A phenylalanine on a loop of the target forms a hub of this site, with the starting binder's first helix and the loop after it gathered around its ring. The target is a branched-chain amino acid aminotransferase from a Bacteroidota bacterium, possibly just one domain of it, and the binder is an 85-residue minibinder. All structures and outcomes here are computed predictions, and none comes from an experiment.

Target sequence: MENIDWKNLPFGYLKTDWNIRCYFRNGKWGELETSSSEYVNIHIAATGLHYGQEAFEGMKAFRGKDGKVRVFRWNENAERFRRSAAGIRMAEVPEEIFKEAVWKAIGMNERFIPPYGSDAALYVRPVMFGTGAEVGVKPAKEYLFIVFVTPVGRHI

Starting binder: MTLEDFLNIARIQAQMIRNPFRDMRRDDRLQRAHEESEDPENFDPDDVEEEDEEEADENDPALQRALREHEEMMRRRLRNFLRFQ

Predicted structure:
């Protein structure tokens, strides 16, 4: 069993067990998928790589004294994620897909949720980028939405 | 991509850079308030006083550094885009 030193967590990326993925293809979002990989296969001409067609969010999940895991105001992050996507002409992730992916990413990585009193939290990163190959500078037709989590120490 | 598209992307990306710094401050405030609450099961995050986000951003050196780096990167991308049109 691995022991996590909650008091000496860096503020940076630590590998967790699972991330949640969802592809946009043919004008629609597919089913949620789970992955244990930290890597993606991406086309060398993908718009996310060449033209910065990407969006992301950030939230902290906290375990309270009552043992319940909370993410305060996650719906505001979901709404803002849609606005960011629209502003750079990306597909928008519906709130229900965002919600399901976030909570699944938290739940499937429960052993990484810092305990009450640790001054640490589980950072939740929704991210989306264009995966469609475009030689010209134009919006992709395909996207990959990922939610990954990583435990982080107190920022301040 | 038009020039307008380039400029709009830069504006949206700058906001997306600010967002995680704002959210970390929000989440730290809400976590602390919840931990100090006498009734955590009935805690209402809307009772917690909000910060002046613009003022707090100006006082956040890490955010200001990130915004400067982003602006420099976008200036380089714009110059390259215009050169190869």
């Amino acid at each position: 069993m691995e022991n996590i030193d909650w008091k000496n967590l860096p503020f940076g990326y630590l590998k967790t067990d699972w991330n949640i993925r969802c592809y946009f293809r043919n004008g629609k979002w597919g089913e949620l998928e789970t992955s244990s990989s930290e890597y993606v296969n991406i086309h060398i001409a993908a718009t996310g790589l060449h033209y910065g067609q990407e969006a992301f969010e950030g939230m902290k999940a906290f375990r309270g004294k009552d043992g319940k895991v909370r993410v305060f105001r996650w719906n505001e992050n979901a709404e803002r994620f849609r606005r960011s996507a629209a502003g750079i002409r990306m597909a928008e992730v519906p709130e229900e897909i965002f919600k399901e992916a976030v909570w699944k990413a938290i739940g499937m990585n429960e052993r990484f949720i810092p305990p009450y009193g640790s001054d640490a939290a589980l950072y939740v990163r929704p991210v989306m980028f264009g995966t469609g190959a475009e030689v010209g500078v134009k919006p992709a037709k395909e996207y990959l939405f990922i939610v990954f989590v990583t435990p982080v120490g107190r920022h301040i | 991509m038009t020039l307008e598209d380039f400029l709009n992307i830069a504006r949206i990306q700058a906001q997306m850079i600010r967002n995680p710094f704002r959210d970390m401050r929000r989440d730290d405030r809400l976590q602390r308030a919840h931990e100090e609450s006498e009734d955590p099961e009935n805690f209402d995050p809307d009772d917690v006083e909000e910060e002046d986000e613009e003022e707090a951003d100006e006082n956040d050196p890490a955010l200001q550094r990130a915004l400067r780096e982003h602006e420099e990167m976008m200036r380089r991308r714009l110059r390259n885009f215009l050169r190869f049109q």

Each mutant carries edits to the template, meaning the best binder so far, and is compared with it.

Could Met1Leu, Asn8Leu and Asp46Ser cost the binder some of its grip? Yes, the predicted grip loosens, and the template stays. Leu1 rests on the target's Val137 as methionine does, and position 8 still only grazes the target's Gly87. The clearest change is in the binder's loop, where Ser46 gives up the aspartate's salt bridge to the target's Arg73, a plausible source of the loss.

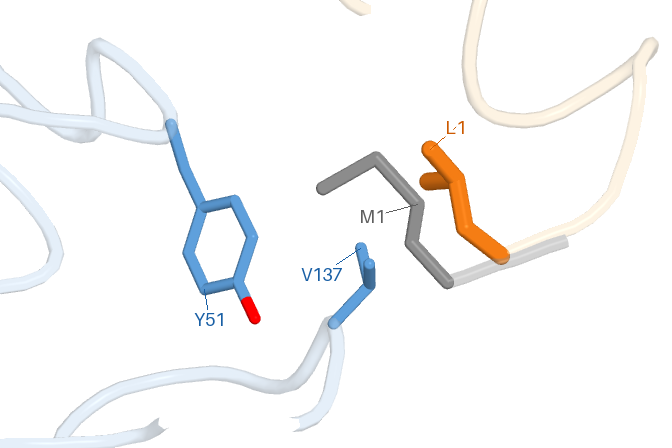
Met1Leu is shown near the target's Tyr51 and Val137, with the old side chain gray, the new one orange and target residues blue. Here and below, any dashes link polar atoms that lie close in one sampled model; the text counts only contacts that most of the models share.

What effect do Ile12Val, Met16Gln and His34Leu have on affinity? No discernible effect is predicted, so none is kept. All lie in the first helix. Val12 retains the target's Gly87 and Ile88 and adds Ser84. Gln16 trades packing on the target's Ser84 for a hydrogen bond to its Phe56 backbone, while Leu34 still leans on the target's Arg70 but cannot hydrogen-bond to it. Gains and losses may cancel.

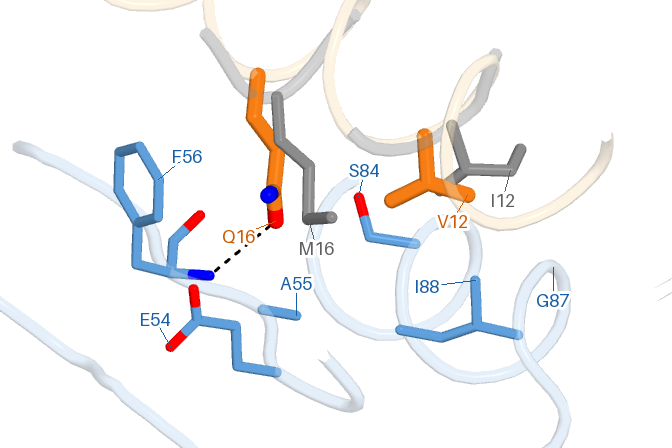
Met16Gln and Ile12Val are shown with the target's Ala55, Phe56, Ser84, Gly87 and Ile88.

Do Met16Leu, Asp23Asn and Glu41Pro make the binder stick better? No, predicted binding is far worse, and the edits are dropped. The mutant has no reliable placement on the target, so only the old contacts can guide us. The binder's Asp23 forms a salt bridge with the target's Arg80, which neutral asparagine cannot reproduce. Leucine also reshapes the packing at position 16, and proline restricts the loop, so any of them could contribute.

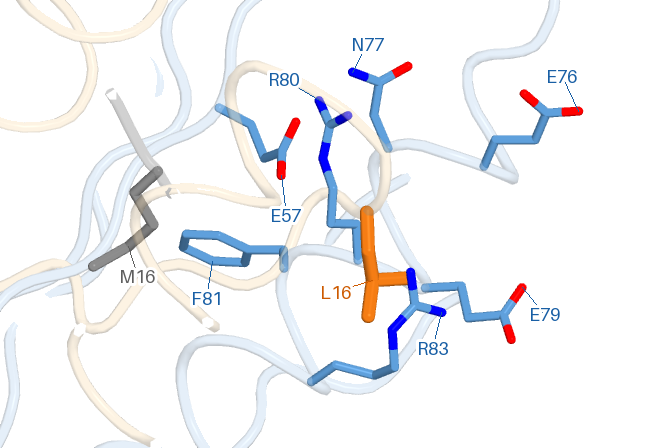
Met16Leu, laid onto the template's pose, is shown with target residues including Glu57, Arg80 and Phe81.

Which way do Glu41Val, Pro45Arg and Glu50Gln shift affinity? Sharply downward in the prediction, leaving the template unchanged. How this mutant would sit is uncertain. In the template, Pro45 lies against the target's Phe72 and Glu50 pairs with its Arg73. Adding a positive charge to this loop while removing negative ones probably suits that arginine poorly.

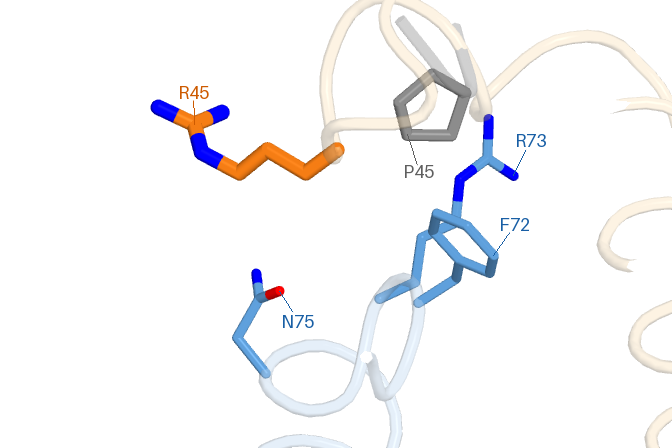
Pro45Arg, laid onto the template's pose, is shown with the target's Phe72, Arg73 and Asn75.

Could Asn19Ala and Gln31Ile weaken the binder's hold? No, the modelled hold stays about as before, and neither is adopted. Ala19 is too short to keep much of asparagine's contact with the target's Arg80. Further along the helix, Ile31 keeps the target's Phe62 and adds Lys60, but the binder's Asp27 loses Phe62. Packing seems mostly to be redistributed.

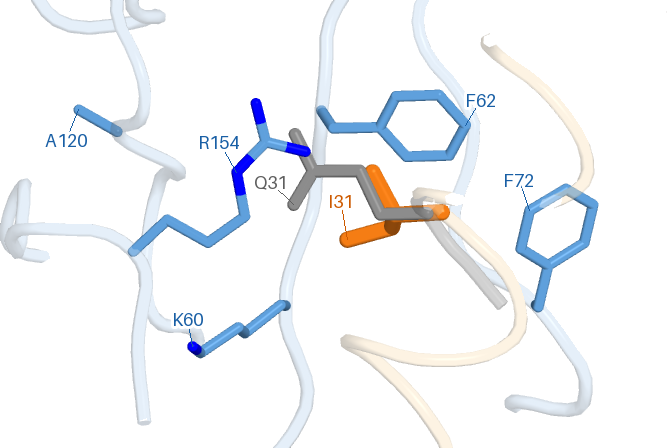
Gln31Ile is shown with the target's Lys60, Phe62 and Phe72.

How does affinity respond to Met24Gln, Asp27Tyr and Pro45Ile? Predicted affinity decreases, and the template stands. No dependable bound arrangement emerges. In the template, Met24 packs against the target's Phe11 and His155, Asp27 hydrogen-bonds to its Lys60 backbone, and Pro45 meets its Phe72. A polar replacement for methionine and a bulky ring in place of aspartate could each upset this fit.

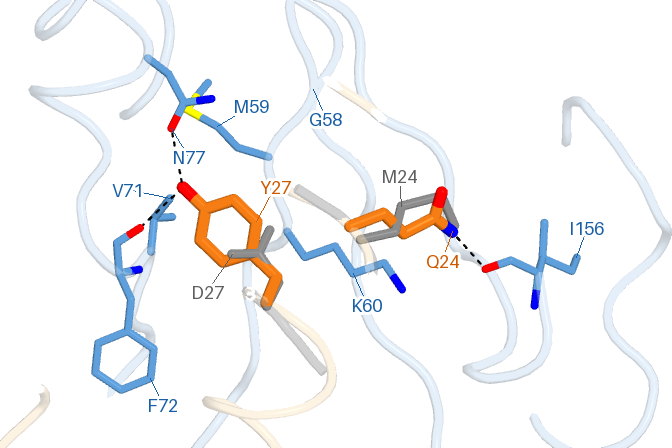
Asp27Tyr and Met24Gln are shown with the target's Gly58, Met59, Lys60 and Phe72.

Would Asp5Leu, Asn8Gln and Glu35Asn help the binder stick? Yes, predicted binding improves, and this mutant becomes the template. Near the start of the helix, Asp5 only brushes the target's Arg89, whereas Leu5 settles against its Val137, Lys138 and Pro139, a surface with plenty of nonpolar carbon. The longer Gln8 reaches the target's Gly87 backbone with a hydrogen bond. Asn35 stays on the target's Tyr116, and its backbone bonds to the target's Lys65, as does that of the binder's Ser37. Both ends of the helix gain, so the credit cannot be assigned.

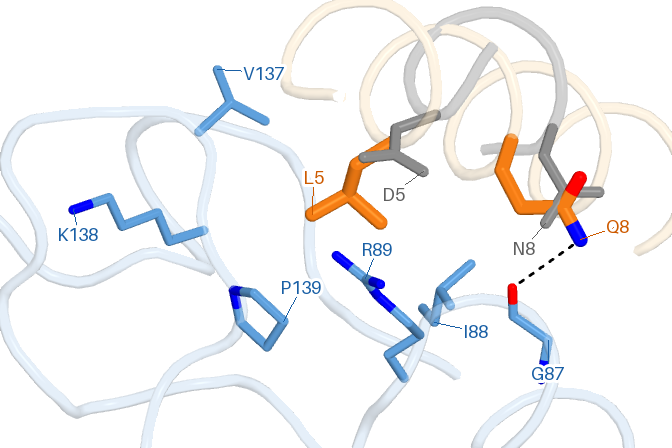
Asp5Leu and Asn8Gln are shown with the target's Gly87, Arg89, Val137, Lys138 and Pro139.

In which direction do Asn19Asp, Asp28Tyr and Leu30Ala move affinity? Steeply downward, by prediction, and all are discarded. The mutant's position cannot be trusted, but the template shows what is at stake: Asn19 hydrogen-bonds to the target's Arg80, Asp28 pairs with its Lys60, and Leu30 covers its Phe72. Tyrosine cannot form that salt bridge, and alanine offers the ring less surface, which may both matter.

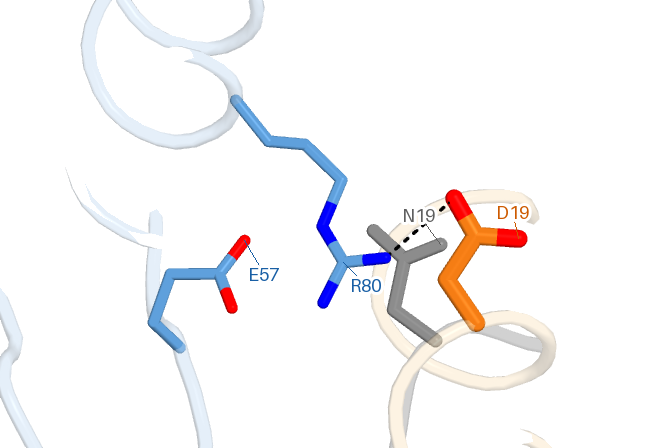
Asn19Asp is shown with the target's Glu57 and Arg80.

Could Phe43Lys and Asp46Gln cost the binder some grip? Yes, the computed grip slackens, so the template is retained. Phe43 packs against the target's Phe72, while Lys43 finds no lasting partner. Gln46 touches the target's Trp74 but forfeits the salt bridge to Arg73, and the binder's Arg26 loses its pairing with the target's Glu76. The loop appears to need its ring, its negative charge, or both.

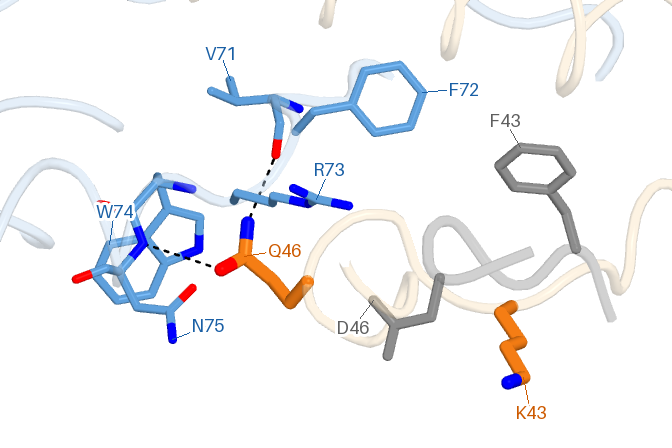
Asp46Gln and Phe43Lys are shown with the target's Phe72, Arg73 and Trp74, the old binder laid onto the new pose.

What do Met16Ile, Pro20Ala and Pro45Ala do to affinity? Predicted affinity increases greatly, making this the new template. Ile16 meets the same target residues as methionine, Ala55, Phe56 and Ser84, and Ala20 has less contact with that Phe56 than proline does. Ala45 stays on the target's Phe72 and makes a backbone hydrogen bond to Arg73, while the binder's Gln13 gains one to the target's Glu54 backbone. These contacts hardly explain so large a gain. Removing a mid-helix proline may steady the helix, and isoleucine may fit more snugly.

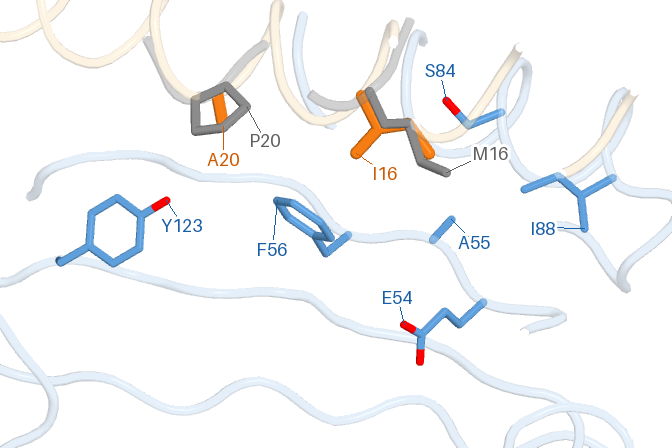
Met16Ile and Pro20Ala are shown with the target's Glu54, Ala55, Phe56 and Ser84.

Does the binder stick better with Ile16Gln and His34Tyr? No, modelled binding is worse, and both are set aside. Tyr34 spreads onto the target's Phe62, Gly64 and Tyr116 and bonds to its Lys65 backbone, but loses histidine's hydrogen bond to Arg70. Gln16 again exchanges the target's Ser84 for a bond to the Phe56 backbone. Glutamine is tolerated in the earlier mutant where it replaces methionine, so isoleucine may simply be harder to match. More contacts need not mean a better design.

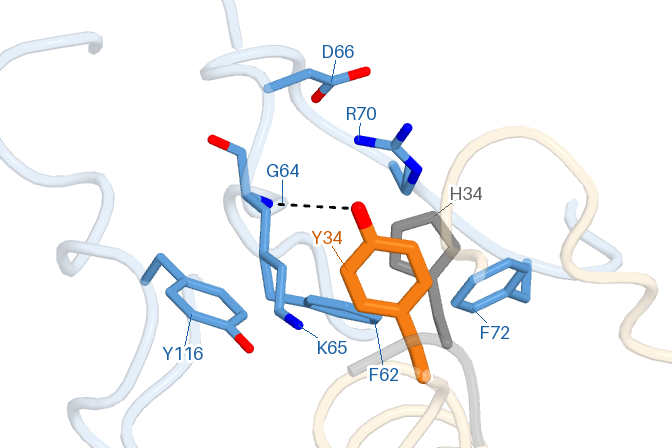
His34Tyr is shown with the target's Phe62, Lys65, Arg70, Phe72 and Tyr116.

Do Ile12Val and Glu41Asn send affinity up or down? Down, in the prediction, and the template holds. Val12 touches the same target residues as isoleucine, Ser84, Gly87 and Ile88. Asn41 removes a negative charge near the target's Asp66, but also a salt bridge to its Lys68. Since Val12 appears earlier in a mutant with no net change, the lost bridge is a reasonable suspect, though neither edit is tested alone.

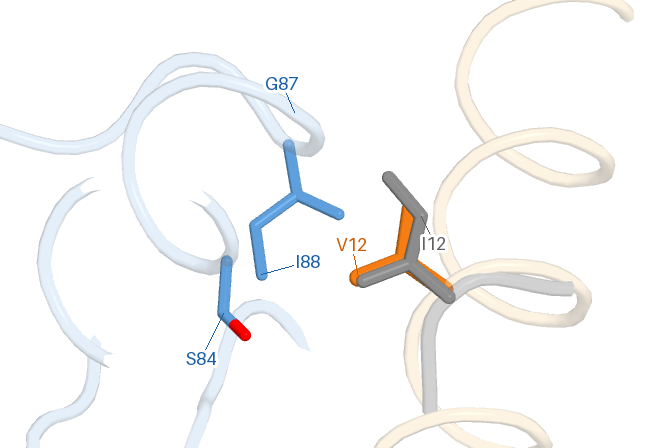
Ile12Val is shown with the target's Ser84, Gly87 and Ile88.

Could Arg22Asp and Gln31Ile loosen the binder's grip? No, the predicted grip is much the same, and neither is carried forward. Asp22 removes a positive charge near the target's Arg80 but forms no stable contact of its own. Ile31 again adds the target's Lys60 to its packing on Phe62, and again the mutant shows no benefit.

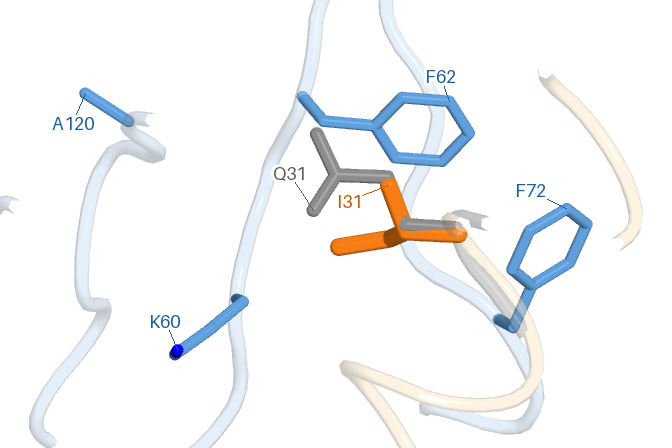
Gln31Ile is shown with the target's Lys60, Phe62 and Ala120.

What is the effect of Phe6Ile, Ile16Phe and Asn35Tyr on affinity? Computed affinity falls steeply, and the edits are rejected. Ile6 leaves the target's Tyr51 for Val137, giving up a contact between aromatic side chains. Phe16 keeps isoleucine's neighbors but may be too bulky among them. Tyr35 stays on the target's Tyr116 without the backbone bond to Lys65.

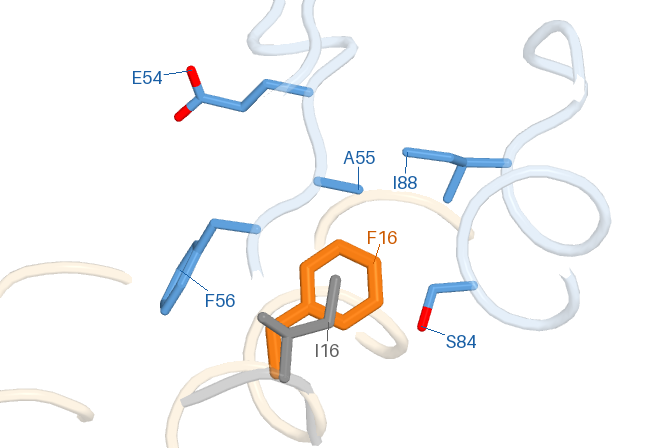
Ile16Phe is shown with the target's Ala55, Phe56, Ser84 and Ile88.

Will Ala20Val and Ala45Pro make the binder stick better? Yes, predicted binding improves, and the mutant takes over as template. Where alanine scarcely reaches the target's Phe56, Val20 packs on both Phe56 and Glu57. It plausibly restores the contact surface of the original proline without interrupting the helix's hydrogen bonds. Pro45, back as in the starting binder, keeps alanine's contacts. Elsewhere the binder's Met24 picks up the target's Phe11, and Gln31 bonds to the target's Ala120 backbone.

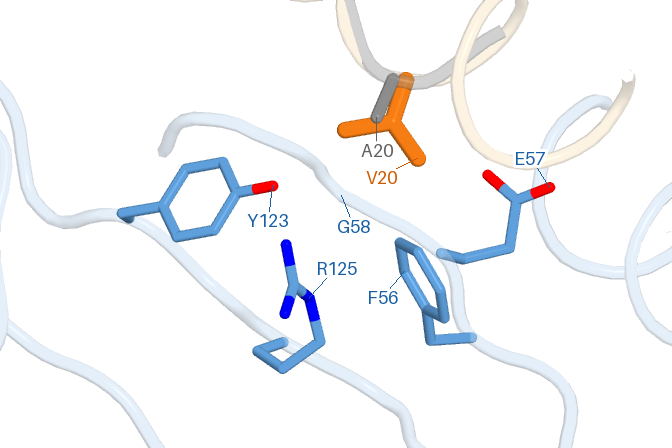
Ala20Val is shown with the target's Phe56, Glu57 and Gly58.

Which way does affinity go with Asp28His, Leu30Ala and Pro45Ala? Downward, as modelled, so the template remains. His28 bonds to the target's Arg154 backbone but loses the aspartate's salt bridge to Lys60 and hydrogen bond to the His155 backbone. Ala30 and Ala45 both still touch the target's Phe72, though the backbone bond from position 45 to the target's Arg73 is gone. Pro45Ala also appears in a much improved mutant, so suspicion falls more on the other edits.

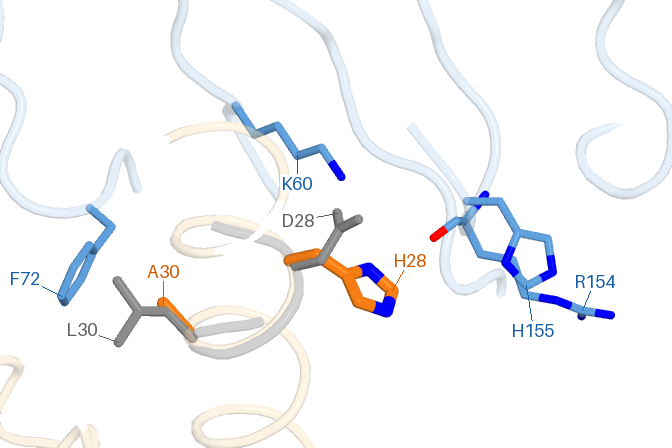
Asp28His and Leu30Ala are shown with the target's Lys60, Phe72, Arg154 and His155.

Could Phe6Ala, Asp27Glu and Arg32Tyr cost the binder part of its hold? Yes, the predicted hold weakens greatly, and none is kept. Ala6 cannot reach the target's Tyr51. The longer Glu27 keeps the hydrogen bond to the target's Lys60 backbone but no longer packs against that residue. Tyr32 relieves a repulsion with the target's Arg154 yet finds no regular partner, and the lost packing probably outweighs that relief.

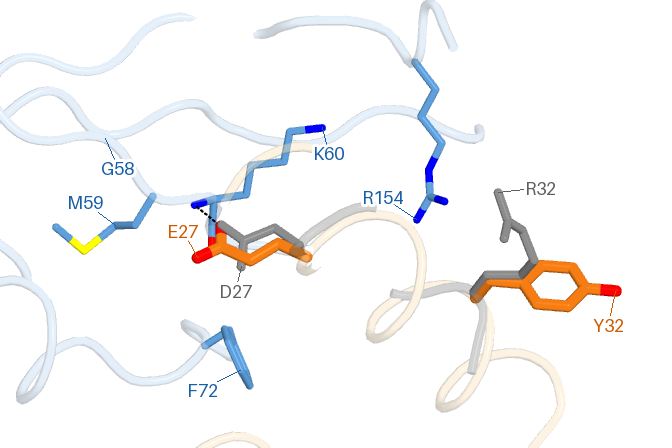
Asp27Glu and Arg32Tyr are shown with the target's Met59, Lys60 and Arg154.

How do Phe6His, Phe43His and Asp46Tyr affect affinity? Predicted affinity drops sharply, and the template is unchanged. His6 loses the target's Tyr51, His43 loses its Phe72, and Tyr46 cannot replace the salt bridge to its Arg73. Histidine, smaller and more polar, seems a poor stand-in for phenylalanine at these positions.

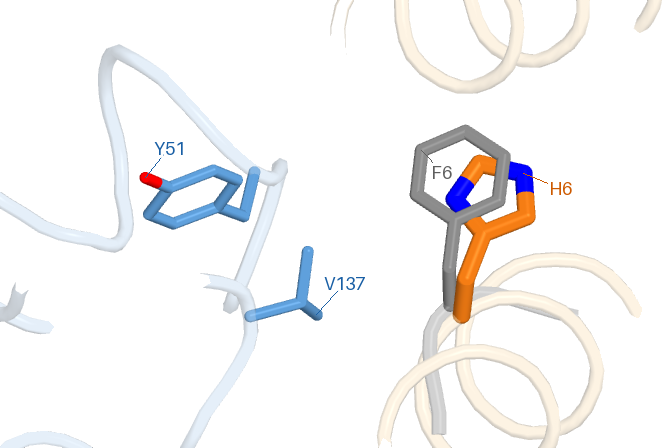
Phe6His is shown with the target's Tyr51 and Val137.

The best design overall is the template produced by Ala20Val and Ala45Pro. It differs from the start by Asp5Leu, Asn8Gln, Met16Ile, Pro20Val and Glu35Asn, and is predicted to bind far better, with a confidently modelled interface.

Final binder: MTLELFLQIARIQAQIIRNVFRDMRRDDRLQRAHNESEDPENFDPDDVEEEDEEEADENDPALQRALREHEEMMRRRLRNFLRFQ

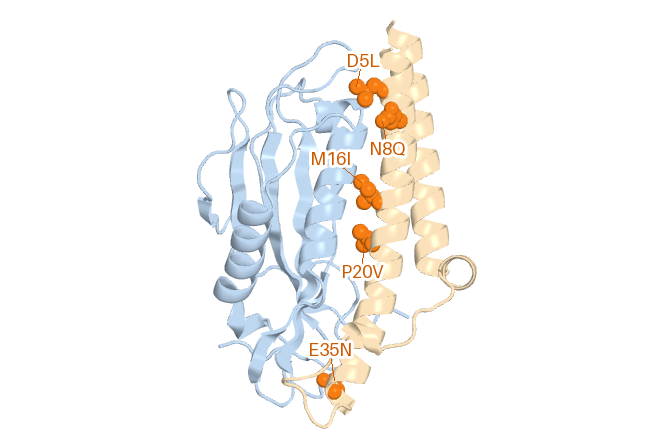
The final complex is shown with the target pale blue, the binder pale orange and side chains that differ from the start as orange spheres.

The predictions favor a long first helix with well-fitted nonpolar side chains: Leu5 against the target's Val137 and Pro139, Phe6 against its Tyr51, and the branched Ile12, Ile16 and Val20 along the surface formed by its Ile88, Ser84 and Phe56. Around the target's Phe72, they favor keeping the binder's Leu30 and Phe43, with proline or alanine at position 45.

Among polar contacts, they favor Gln8 reaching the target's Gly87 backbone, a short Asp27 at its Lys60 backbone, and acidic binder residues facing its positive charges: Asp23 with Arg80, Asp28 with Lys60 and Asp46 with Arg73. They argue against neutralizing those acids, replacing either interface phenylalanine at 6 or 43, leaving a proline mid-helix, or putting large rings at binder positions 16, 27 and 28. Because every mutant combines edits, each of these preferences is an inference.